# Mutational analysis of a minibinder against a molybdopterin synthase subunit

The target is the sulfur carrier subunit of molybdopterin synthase from a Phycisphaerae bacterium.

Target sequence: MAEDKLSCKVLFFAAAAEAVGEREQTITVGIGSTVADVFDHFASMHTALTSLQQTCAFAIDEKLVHIDTEVTDGCTMAVLPPVSGG

The binder is a helical miniprotein of 72 residues.

Starting sequence: SEEEREAERVRQEVLRELSGDNLRRLKEEYKGEGSFREFLEERARRLLRERGREEAFESQLAAIEYFAEAFQ

Here is the predicted structure of the unmutated complex.
Amino acid sequence: MAEDKLSCKVLFFAAAAEAVGEREQTITVGIGSTVADVFDHFASMHTALTSLQQTCAFAIDEKLVHIDTEVTDGCTMAVLPPVSGG
Amino acid sequence: SEEEREAERVRQEVLRELSGDNLRRLKEEYKGEGSFREFLEERARRLLRERGREEAFESQLAAIEYFAEAFQ
Repeated sequence: MAEDKLSCKVLFFAAAAEAVGEREQTITVGIGSTVADVFDHFASMHTALTSLQQTCAFAIDEKLVHIDTEVTDGCTMAVLPPVSGG
Repeated sequence: SEEEREAERVRQEVLRELSGDNLRRLKEEYKGEGSFREFLEERARRLLRERGREEAFESQLAAIEYFAEAFQ
């Protein structure tokens, strides 16, 4: 049986795109999942993302959000690290 | 360090000025001269310059790319 799930499109910019190897992915997560949960999923697969979390800004549908913000079905989440090659 | 925290605070402050309701206002302010991306770039440079941090302009480029694409 399918769990209660939602679909979120994730856009990766700059160093985040390099860490993941893609600029866009879709993820299915449980209802109540947050930006942090979605980010942690990708960081578990791409350890270079882990070091970026503290410097990234995050947006849902063009609005900057906190990492504890819940994602919504059909939203677009953007991962926006600083561009400098730090 | 306190300098690193201040630089991060300024970076986030400028990003907020380009997002959400402020982005909507910028879209209304833009009169079609040049591209909207260029308009956002100039605004980000100005905001950073006002805070003495124009050298941090590159830290805004990912967000500018994202916001400019959403305008189209």

The site on the target includes hydrophobic strand residues (Leu11, Phe13, Ala57, Ala59, Ala78 and Leu80), helical Gln54 and Thr55 with the adjoining Cys56, and loops spanning Asp61 to Leu64 and Pro81 to Val83. All structures and binding outcomes here are computed predictions, and none has been measured experimentally. Each candidate mutates the best design so far and is compared with it.

## 1. Alanine 62 to phenylalanine and glutamate 65 to tyrosine

Carrying alanine 62 to phenylalanine and glutamate 65 to tyrosine, the binder probably binds far more weakly than the starting design. Both original residues sit in helix 4 against target Phe13, and Glu65 also forms a salt bridge with target Arg23. The variant has no reliable placement on the target. Crowding by the new rings or loss of the charge pair could be responsible.

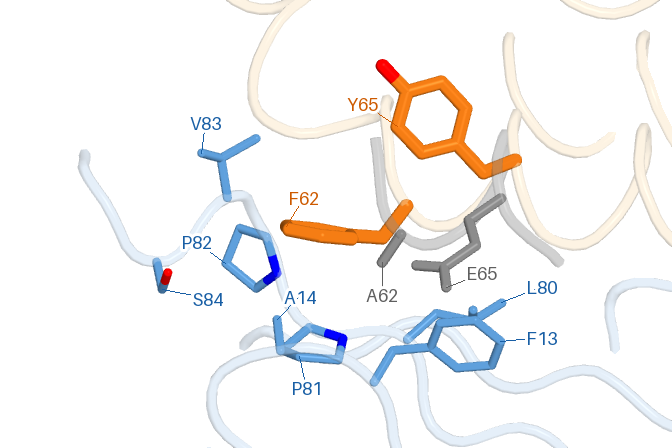
Alanine 62 to phenylalanine and glutamate 65 to tyrosine, with old side chains in gray, new ones in orange, and target residues including Phe13 and Leu80 in blue. Each close-up shows one of several predicted models, with close polar atoms joined by dashes; the description keeps to bonds found in a majority of the models.

## 2. Glycine 20 to threonine, leucine 61 to arginine and tyrosine 66 to glutamine

For glycine 20 to threonine, leucine 61 to arginine and tyrosine 66 to glutamine, predicted binding is much lower. Binder Gly20, in a loop, and Tyr66, in helix 4, both hydrogen-bond to the backbone of target Glu62, while Leu61 touches target Val83. Tyr66 also covers target Leu11, Phe13, Ala59, Ala78 and Leu80. No dependable complex emerges, plausibly because glutamine cannot cover this hydrophobic patch, although any of the mutations may contribute.

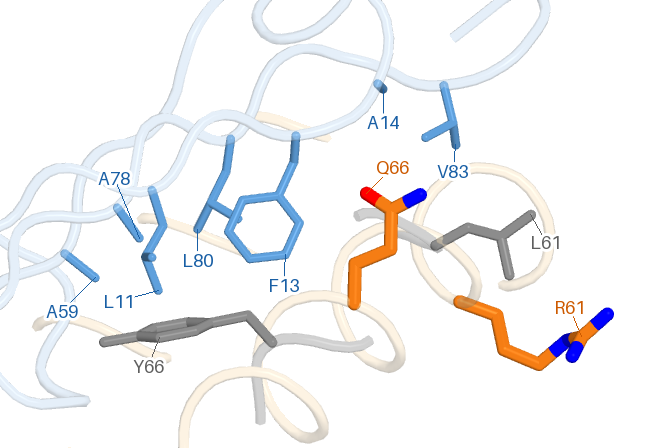
Tyrosine 66 to glutamine and leucine 61 to arginine near target Leu11, Phe13, Leu80 and Val83.

## 3. Alanine 63 to isoleucine

Under alanine 63 to isoleucine, predicted affinity goes down sharply. Ala63 in helix 4 only grazes target Leu80, and the isoleucine variant cannot be placed with confidence. Light contact need not mean spare room, and a larger, β-branched side chain may prevent the helix from seating.

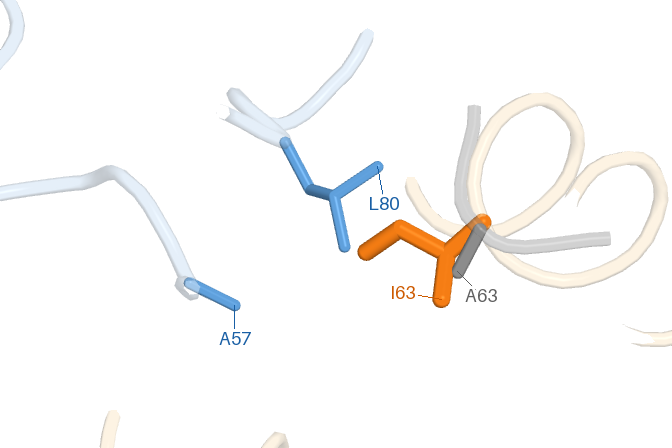
Alanine 63 to isoleucine near target Ala57 and Leu80.

## 4. Alanine 62 to leucine

Introduced into the binder, alanine 62 to leucine compromises predicted affinity. The alanine methyl group rests against target Phe13, whereas the leucine variant has no clear binding mode. Together with candidate 1, this suggests that the space is too shallow for a large hydrophobic group.

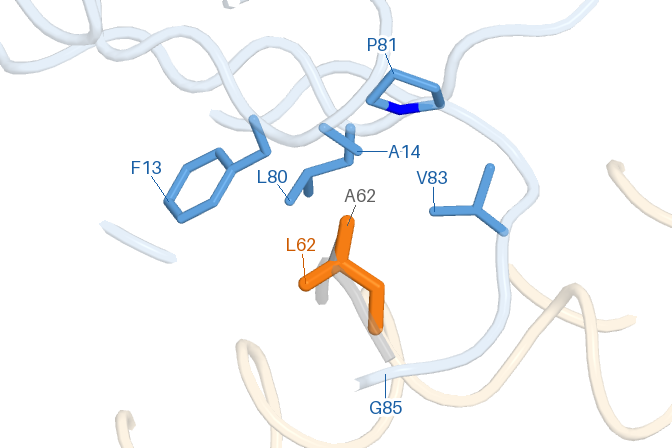
Alanine 62 to leucine beside target Phe13, Ala14, Leu80 and Pro81.

## 5. Arginine 11 to tryptophan and glutamate 65 to arginine

In the variant combining arginine 11 to tryptophan and glutamate 65 to arginine, the binder's modelled hold is weaker. Arg11 in helix 1 hydrogen-bonds to the backbone of target Thr55 and lies against target Pro82. The new contacts are uncertain. Tryptophan may lack the flexible reach for that bond, and binder Arg65 could repel target Arg23, the former partner of Glu65.

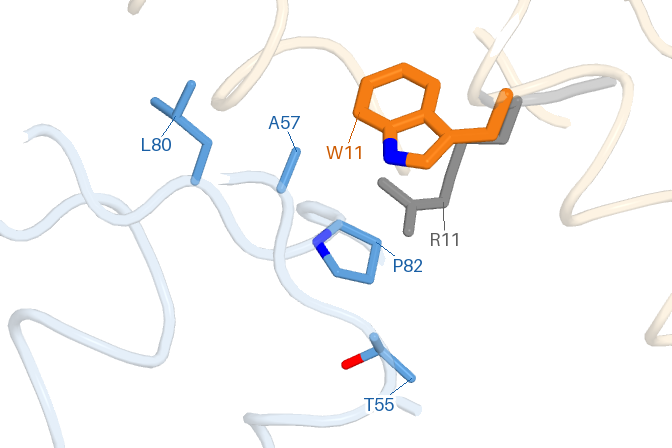
Arginine 11 to tryptophan, superimposed on the earlier complex, near target Thr55, Leu80 and Pro82.

## 6. Alanine 63 to valine

With alanine 63 to valine in place, the binder is predicted to underperform the best design so far by a wide margin. The slight contact with target Leu80 gives way to an uncertain binding mode. Valine is smaller than isoleucine but also β-branched, so even modest bulk near the backbone, or poorer helix formation, may be costly here.

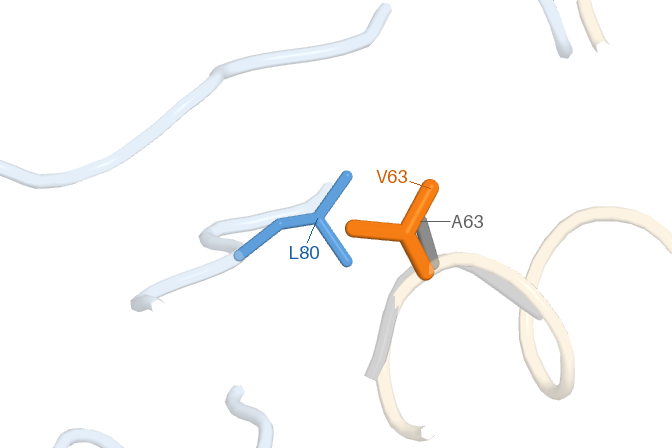
Alanine 63 to valine beside target Leu80.

## 7. Arginine 11 to valine

Carrying arginine 11 to valine, the binder is expected to bind much more weakly than the best design so far. No trustworthy complex is obtained, and here the loss traces to position 11 alone. A valine side chain cannot hydrogen-bond to target Thr55 and is probably too short to reach target Pro82.

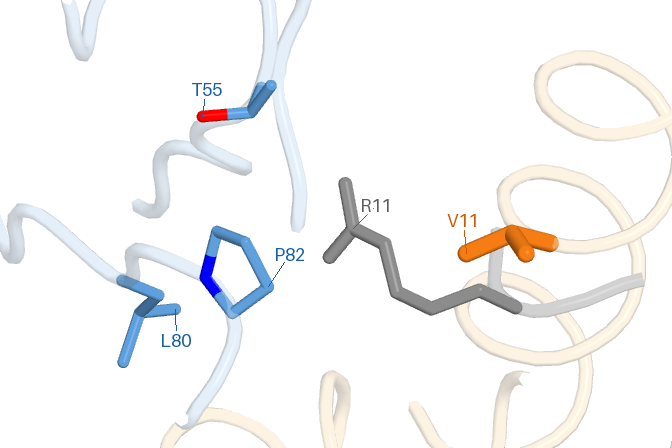
Arginine 11 to valine near target Thr55, Leu80 and Pro82.

## 8. Arginine 16 to methionine, glycine 20 to aspartate and phenylalanine 67 to aspartate

For arginine 16 to methionine, glycine 20 to aspartate and phenylalanine 67 to aspartate, computed binding is far lower. Arg16 in helix 1 originally touches target Leu64, while binder Gly20 and Phe67 both meet target Glu62. The variant's position is unresolved. Repulsion between the new carboxylates and that glutamate is a reasonable explanation, but the individual effects cannot be separated.

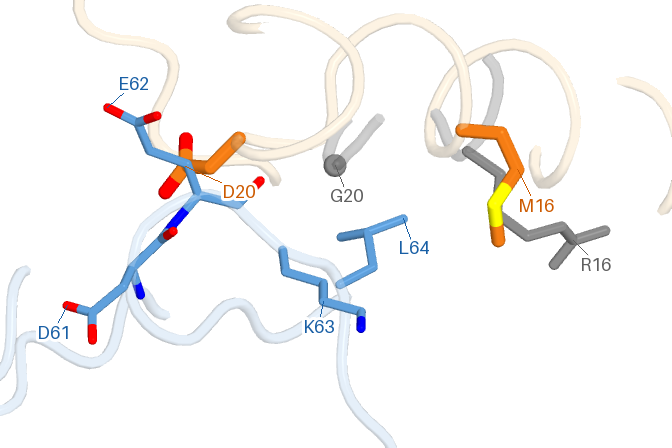
Arginine 16 to methionine and glycine 20 to aspartate, overlaid on the earlier complex, beside target Asp61 to Leu64.

## 9. Glutamate 8 to glutamine

Under glutamate 8 to glutamine, predicted affinity goes up. Glu8 in helix 1 hardly reaches target Thr55, whereas Gln8 rests against it and hydrogen-bonds to its backbone. An amide can donate a hydrogen bond to a backbone carbonyl and a carboxylate cannot, which likely explains the gain despite looser contact between binder Arg16 and target Leu64. Gln8 is carried forward.

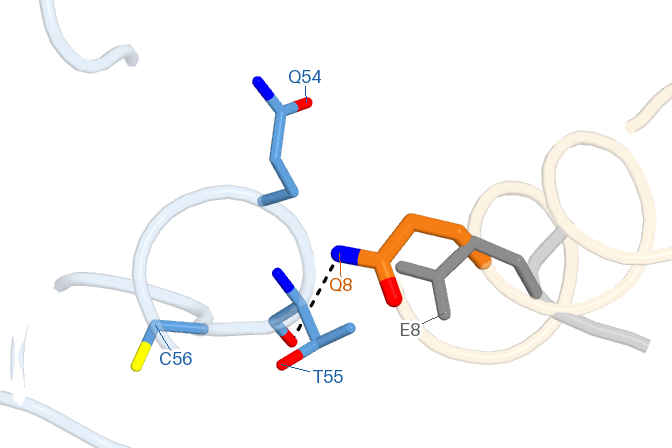
Glutamate 8 to glutamine beside target Gln54, Thr55 and Cys56.

## 10. Serine 59 to phenylalanine and alanine 62 to threonine

Introduced together, serine 59 to phenylalanine and alanine 62 to threonine severely compromise predicted affinity. In helix 4, position 59 exchanges contact with target Pro82 for Val83. Ala62 only skims the target in the best design so far, while Thr62 meets target Phe13, Leu80 and Pro81 and hydrogen-bonds to the Pro81 backbone. However, binder Gln8 loses both its bond and its packing with target Thr55. The added bulk may shift the binder, gaining local contacts at the expense of helix 1.

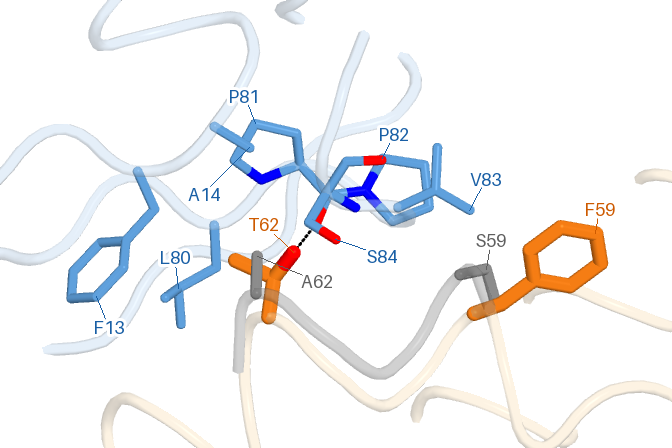
Serine 59 to phenylalanine and alanine 62 to threonine near target Phe13 and Leu80 to Val83.

## 11. Arginine 16 to glutamine

In the arginine 16 to glutamine variant, the binder's predicted hold is stronger. Gln16 settles against target Leu64, which Arg16 only brushes, and binder Arg11 gains a hydrogen bond to the backbone of target Leu80. The shorter, neutral side chain may let helix 1 seat more favorably. Gln16 joins Gln8 in the best design so far.

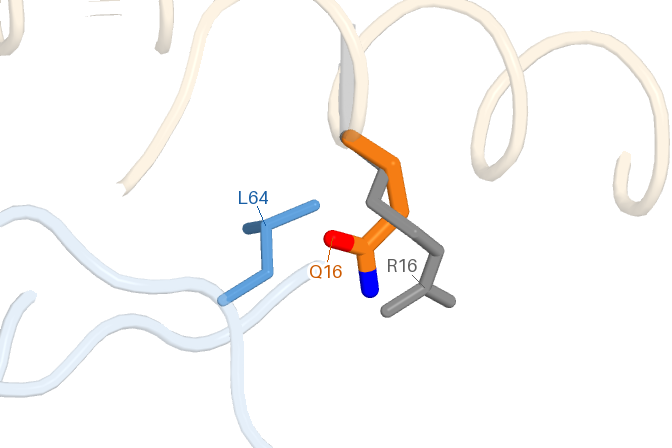
Arginine 16 to glutamine beside target Leu64.

## 12. Phenylalanine 67 to leucine

With phenylalanine 67 to leucine in place, modelled binding falls far short of the best design so far. Phe67 in helix 4 lies against target Glu62, and the leucine variant finds no convincing fit. Hydrophobicity alone seems insufficient, perhaps because the broad, flat ring is needed against the target loop.

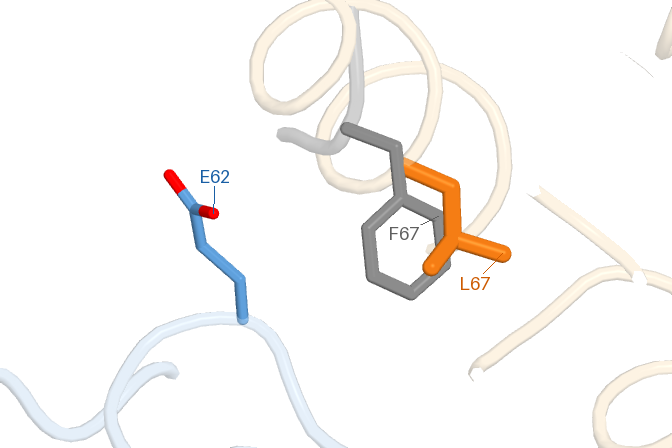
Phenylalanine 67 to leucine beside target Glu62.

## 13. Arginine 11 to lysine, leucine 61 to methionine and alanine 63 to methionine

Carrying arginine 11 to lysine, leucine 61 to methionine and alanine 63 to methionine, the binder is predicted to bind far more weakly. Arg11 now bonds to the backbone of target Thr55, Leu80 and Pro81, while binder Leu61 has no persistent contact and Ala63 grazes target Leu80. The new contacts cannot be assigned. Lysine keeps the charge but probably cannot span the same bonds, and Met63 may add crowding.

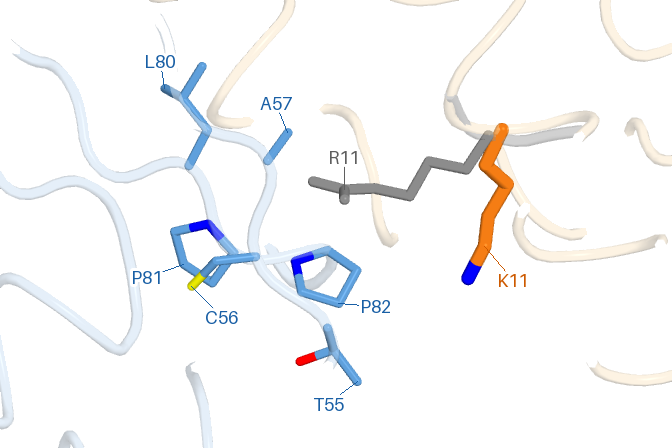
Arginine 11 to lysine, superimposed on the earlier complex, near target Thr55, Leu80, Pro81 and Pro82.

## 14. Alanine 63 to serine

For alanine 63 to serine, predicted binding is lower. Both residues make only marginal contact with target Leu80, so the contacts do not explain the decline. Serine does retain a defined complex, unlike the larger replacements, which is consistent with a size limit. The best design so far keeps alanine.

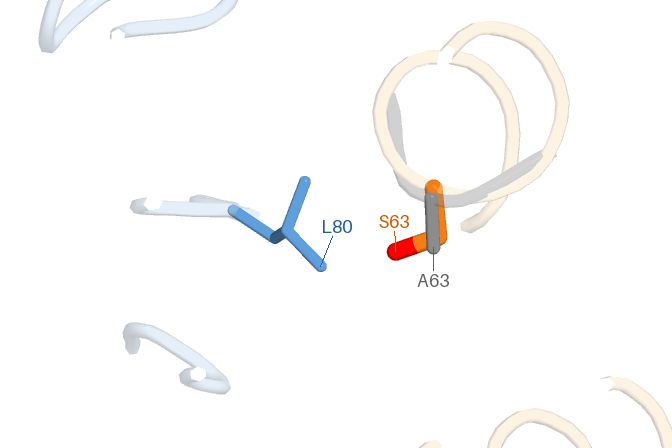
Alanine 63 to serine beside target Leu80.

## 15. Phenylalanine 67 to lysine

Under phenylalanine 67 to lysine, computed affinity goes down steeply. Lysine could in principle pair with target Glu62, which the ring contacts, yet no reliable complex results. As with leucine, the likely deficit is the shape and surface of the aromatic ring.

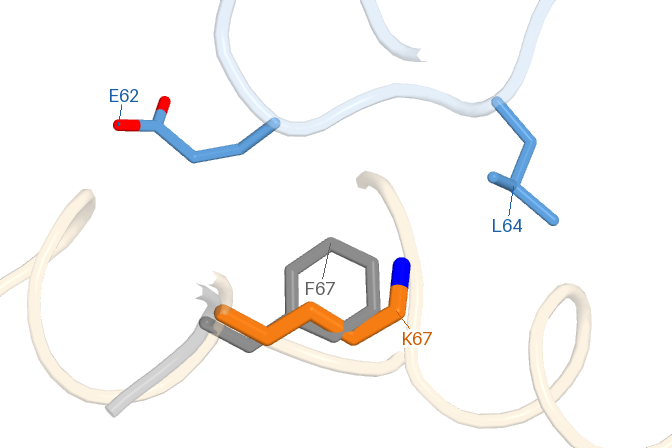
Phenylalanine 67 to lysine, overlaid on the earlier complex, near target Glu62 and Leu64.

## 16. Glutamine 16 to arginine and glutamine 60 to asparagine

Introduced into the binder, glutamine 16 to arginine and glutamine 60 to asparagine improve predicted affinity. Restoring Arg16 loosens contact with target Leu64, and position 60 in helix 4 has no lasting target contact before or after. The variant differs from candidate 9 only by Asn60, which points to that residue as helpful, although the contacts do not show why. Both mutations are kept.

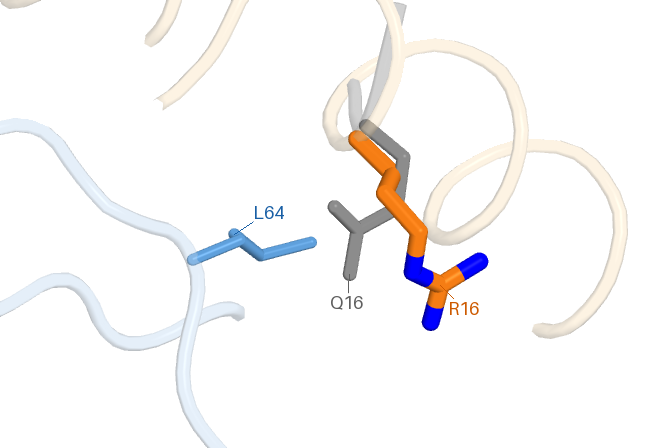
Glutamine 16 to arginine beside target Leu64.

## 17. Glutamate 2 to arginine, alanine 63 to serine and phenylalanine 71 to methionine

In the variant with glutamate 2 to arginine, alanine 63 to serine and phenylalanine 71 to methionine, the modelled hold is stronger. Positions 2 (helix 1) and 71 (helix 4) engage the target steadily in neither form. Ala63 by now rests on target Leu80, whereas Ser63 only brushes target Leu80 and Pro81. Binder Phe67 gains contact with target Leu80, and binder Leu23 loses contact with target Glu62. Because Ser63 alone is unfavorable in candidate 14, the gain may depend on its companions or the altered background. All three are carried forward.

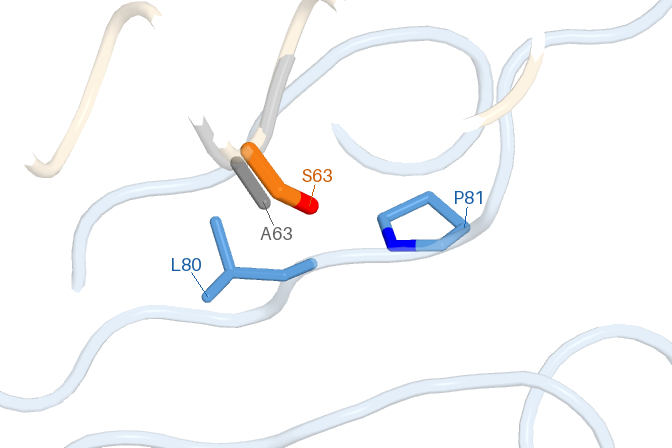
Alanine 63 to serine near target Leu80 and Pro81.

## 18. Arginine 11 to methionine

With arginine 11 to methionine in place, the binder is expected to greatly underperform the best design so far. Methionine is long and flexible but cannot donate arginine's hydrogen bonds to target Thr55, Leu80 and Pro81. The variant has no well-defined placement, suggesting that reach alone is insufficient.

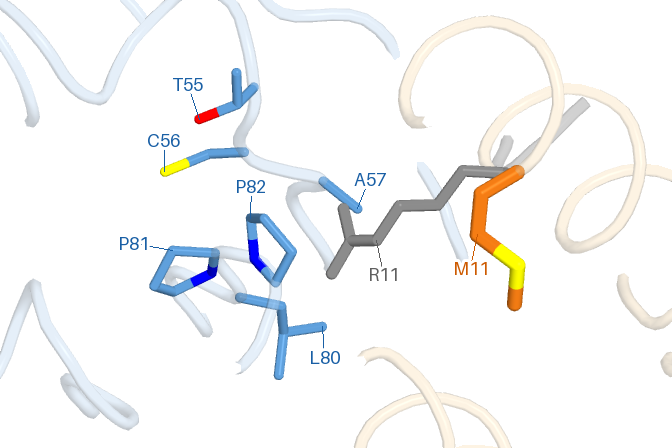
Arginine 11 to methionine near target Thr55, Leu80, Pro81 and Pro82.

## 19. Arginine 11 to isoleucine and glutamine 12 to glutamate

Carrying arginine 11 to isoleucine and glutamine 12 to glutamate, the binder is predicted to bind much more weakly. Gln12 in helix 1 lightly touches target Cys56, Ala57 and Leu64, and the variant's contacts are uncertain. Removing the Arg11 hydrogen bonds could suffice to explain the loss, though a new charge beside these nonpolar residues may add to it.

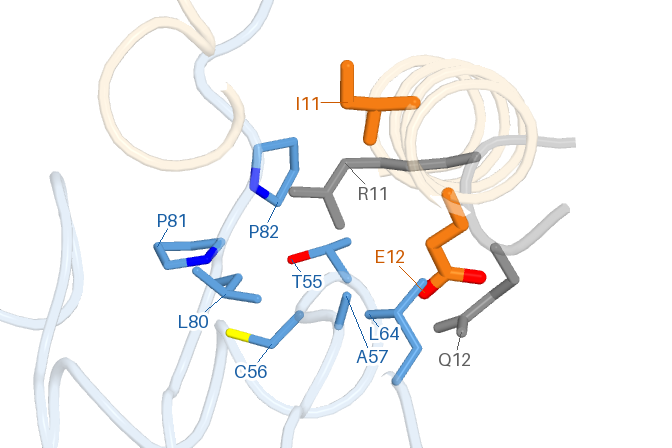
Arginine 11 to isoleucine and glutamine 12 to glutamate near target Thr55, Ala57, Leu64 and Leu80.

## Final design

Candidate 17 is the best overall, with a confidently modelled interface and far better predicted binding than the starting design. It carries glutamate 2 to arginine, glutamate 8 to glutamine, glutamine 60 to asparagine, alanine 63 to serine and phenylalanine 71 to methionine.

Final sequence: SREEREAQRVRQEVLRELSGDNLRRLKEEYKGEGSFREFLEERARRLLRERGREEAFESNLASIEYFAEAMQ

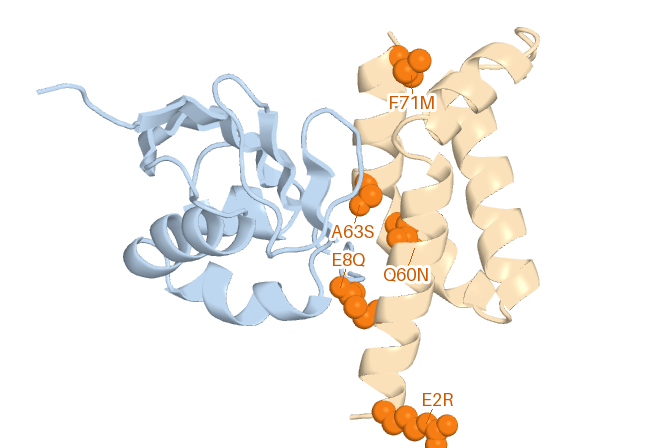
The final complex, with the target in pale blue, the binder in pale orange, and side chains that differ from the start as orange spheres.

## What the predictions favor

On binder helix 1, the predictions favor hydrogen-bond donors directed at the target backbone. In the final design, Gln8 bonds to target Gln54 and Cys56, and Arg11 to target Thr55, Leu80 and Pro81. Every candidate replacing Arg11 has lower predicted binding. Further along, binder Leu15 and Ser19 engage target Leu64, and Gly20 pairs backbone to backbone with target Glu62, although none is tested alone.

On helix 4, the predictions favor aromatic rings beside small residues. Tyr66 covers target Phe13, Ala59, Ala78 and Leu80 and bonds to the Glu62 backbone, though it is mutated only in combination. Phe67 meets target Glu62 and Leu80, and neither leucine nor lysine substitutes for it. Binder position 62 favors alanine, and position 63 alanine or, depending on context, serine.

The predictions argue against bulky or β-branched residues at binder positions 62 and 63, against removing Arg11 or the aromatic rings at 66 and 67, and, less certainly, against acidic residues near target Glu62. They also disfavor added contacts on helix 4 that cost helix 1 its hydrogen bonding to the target.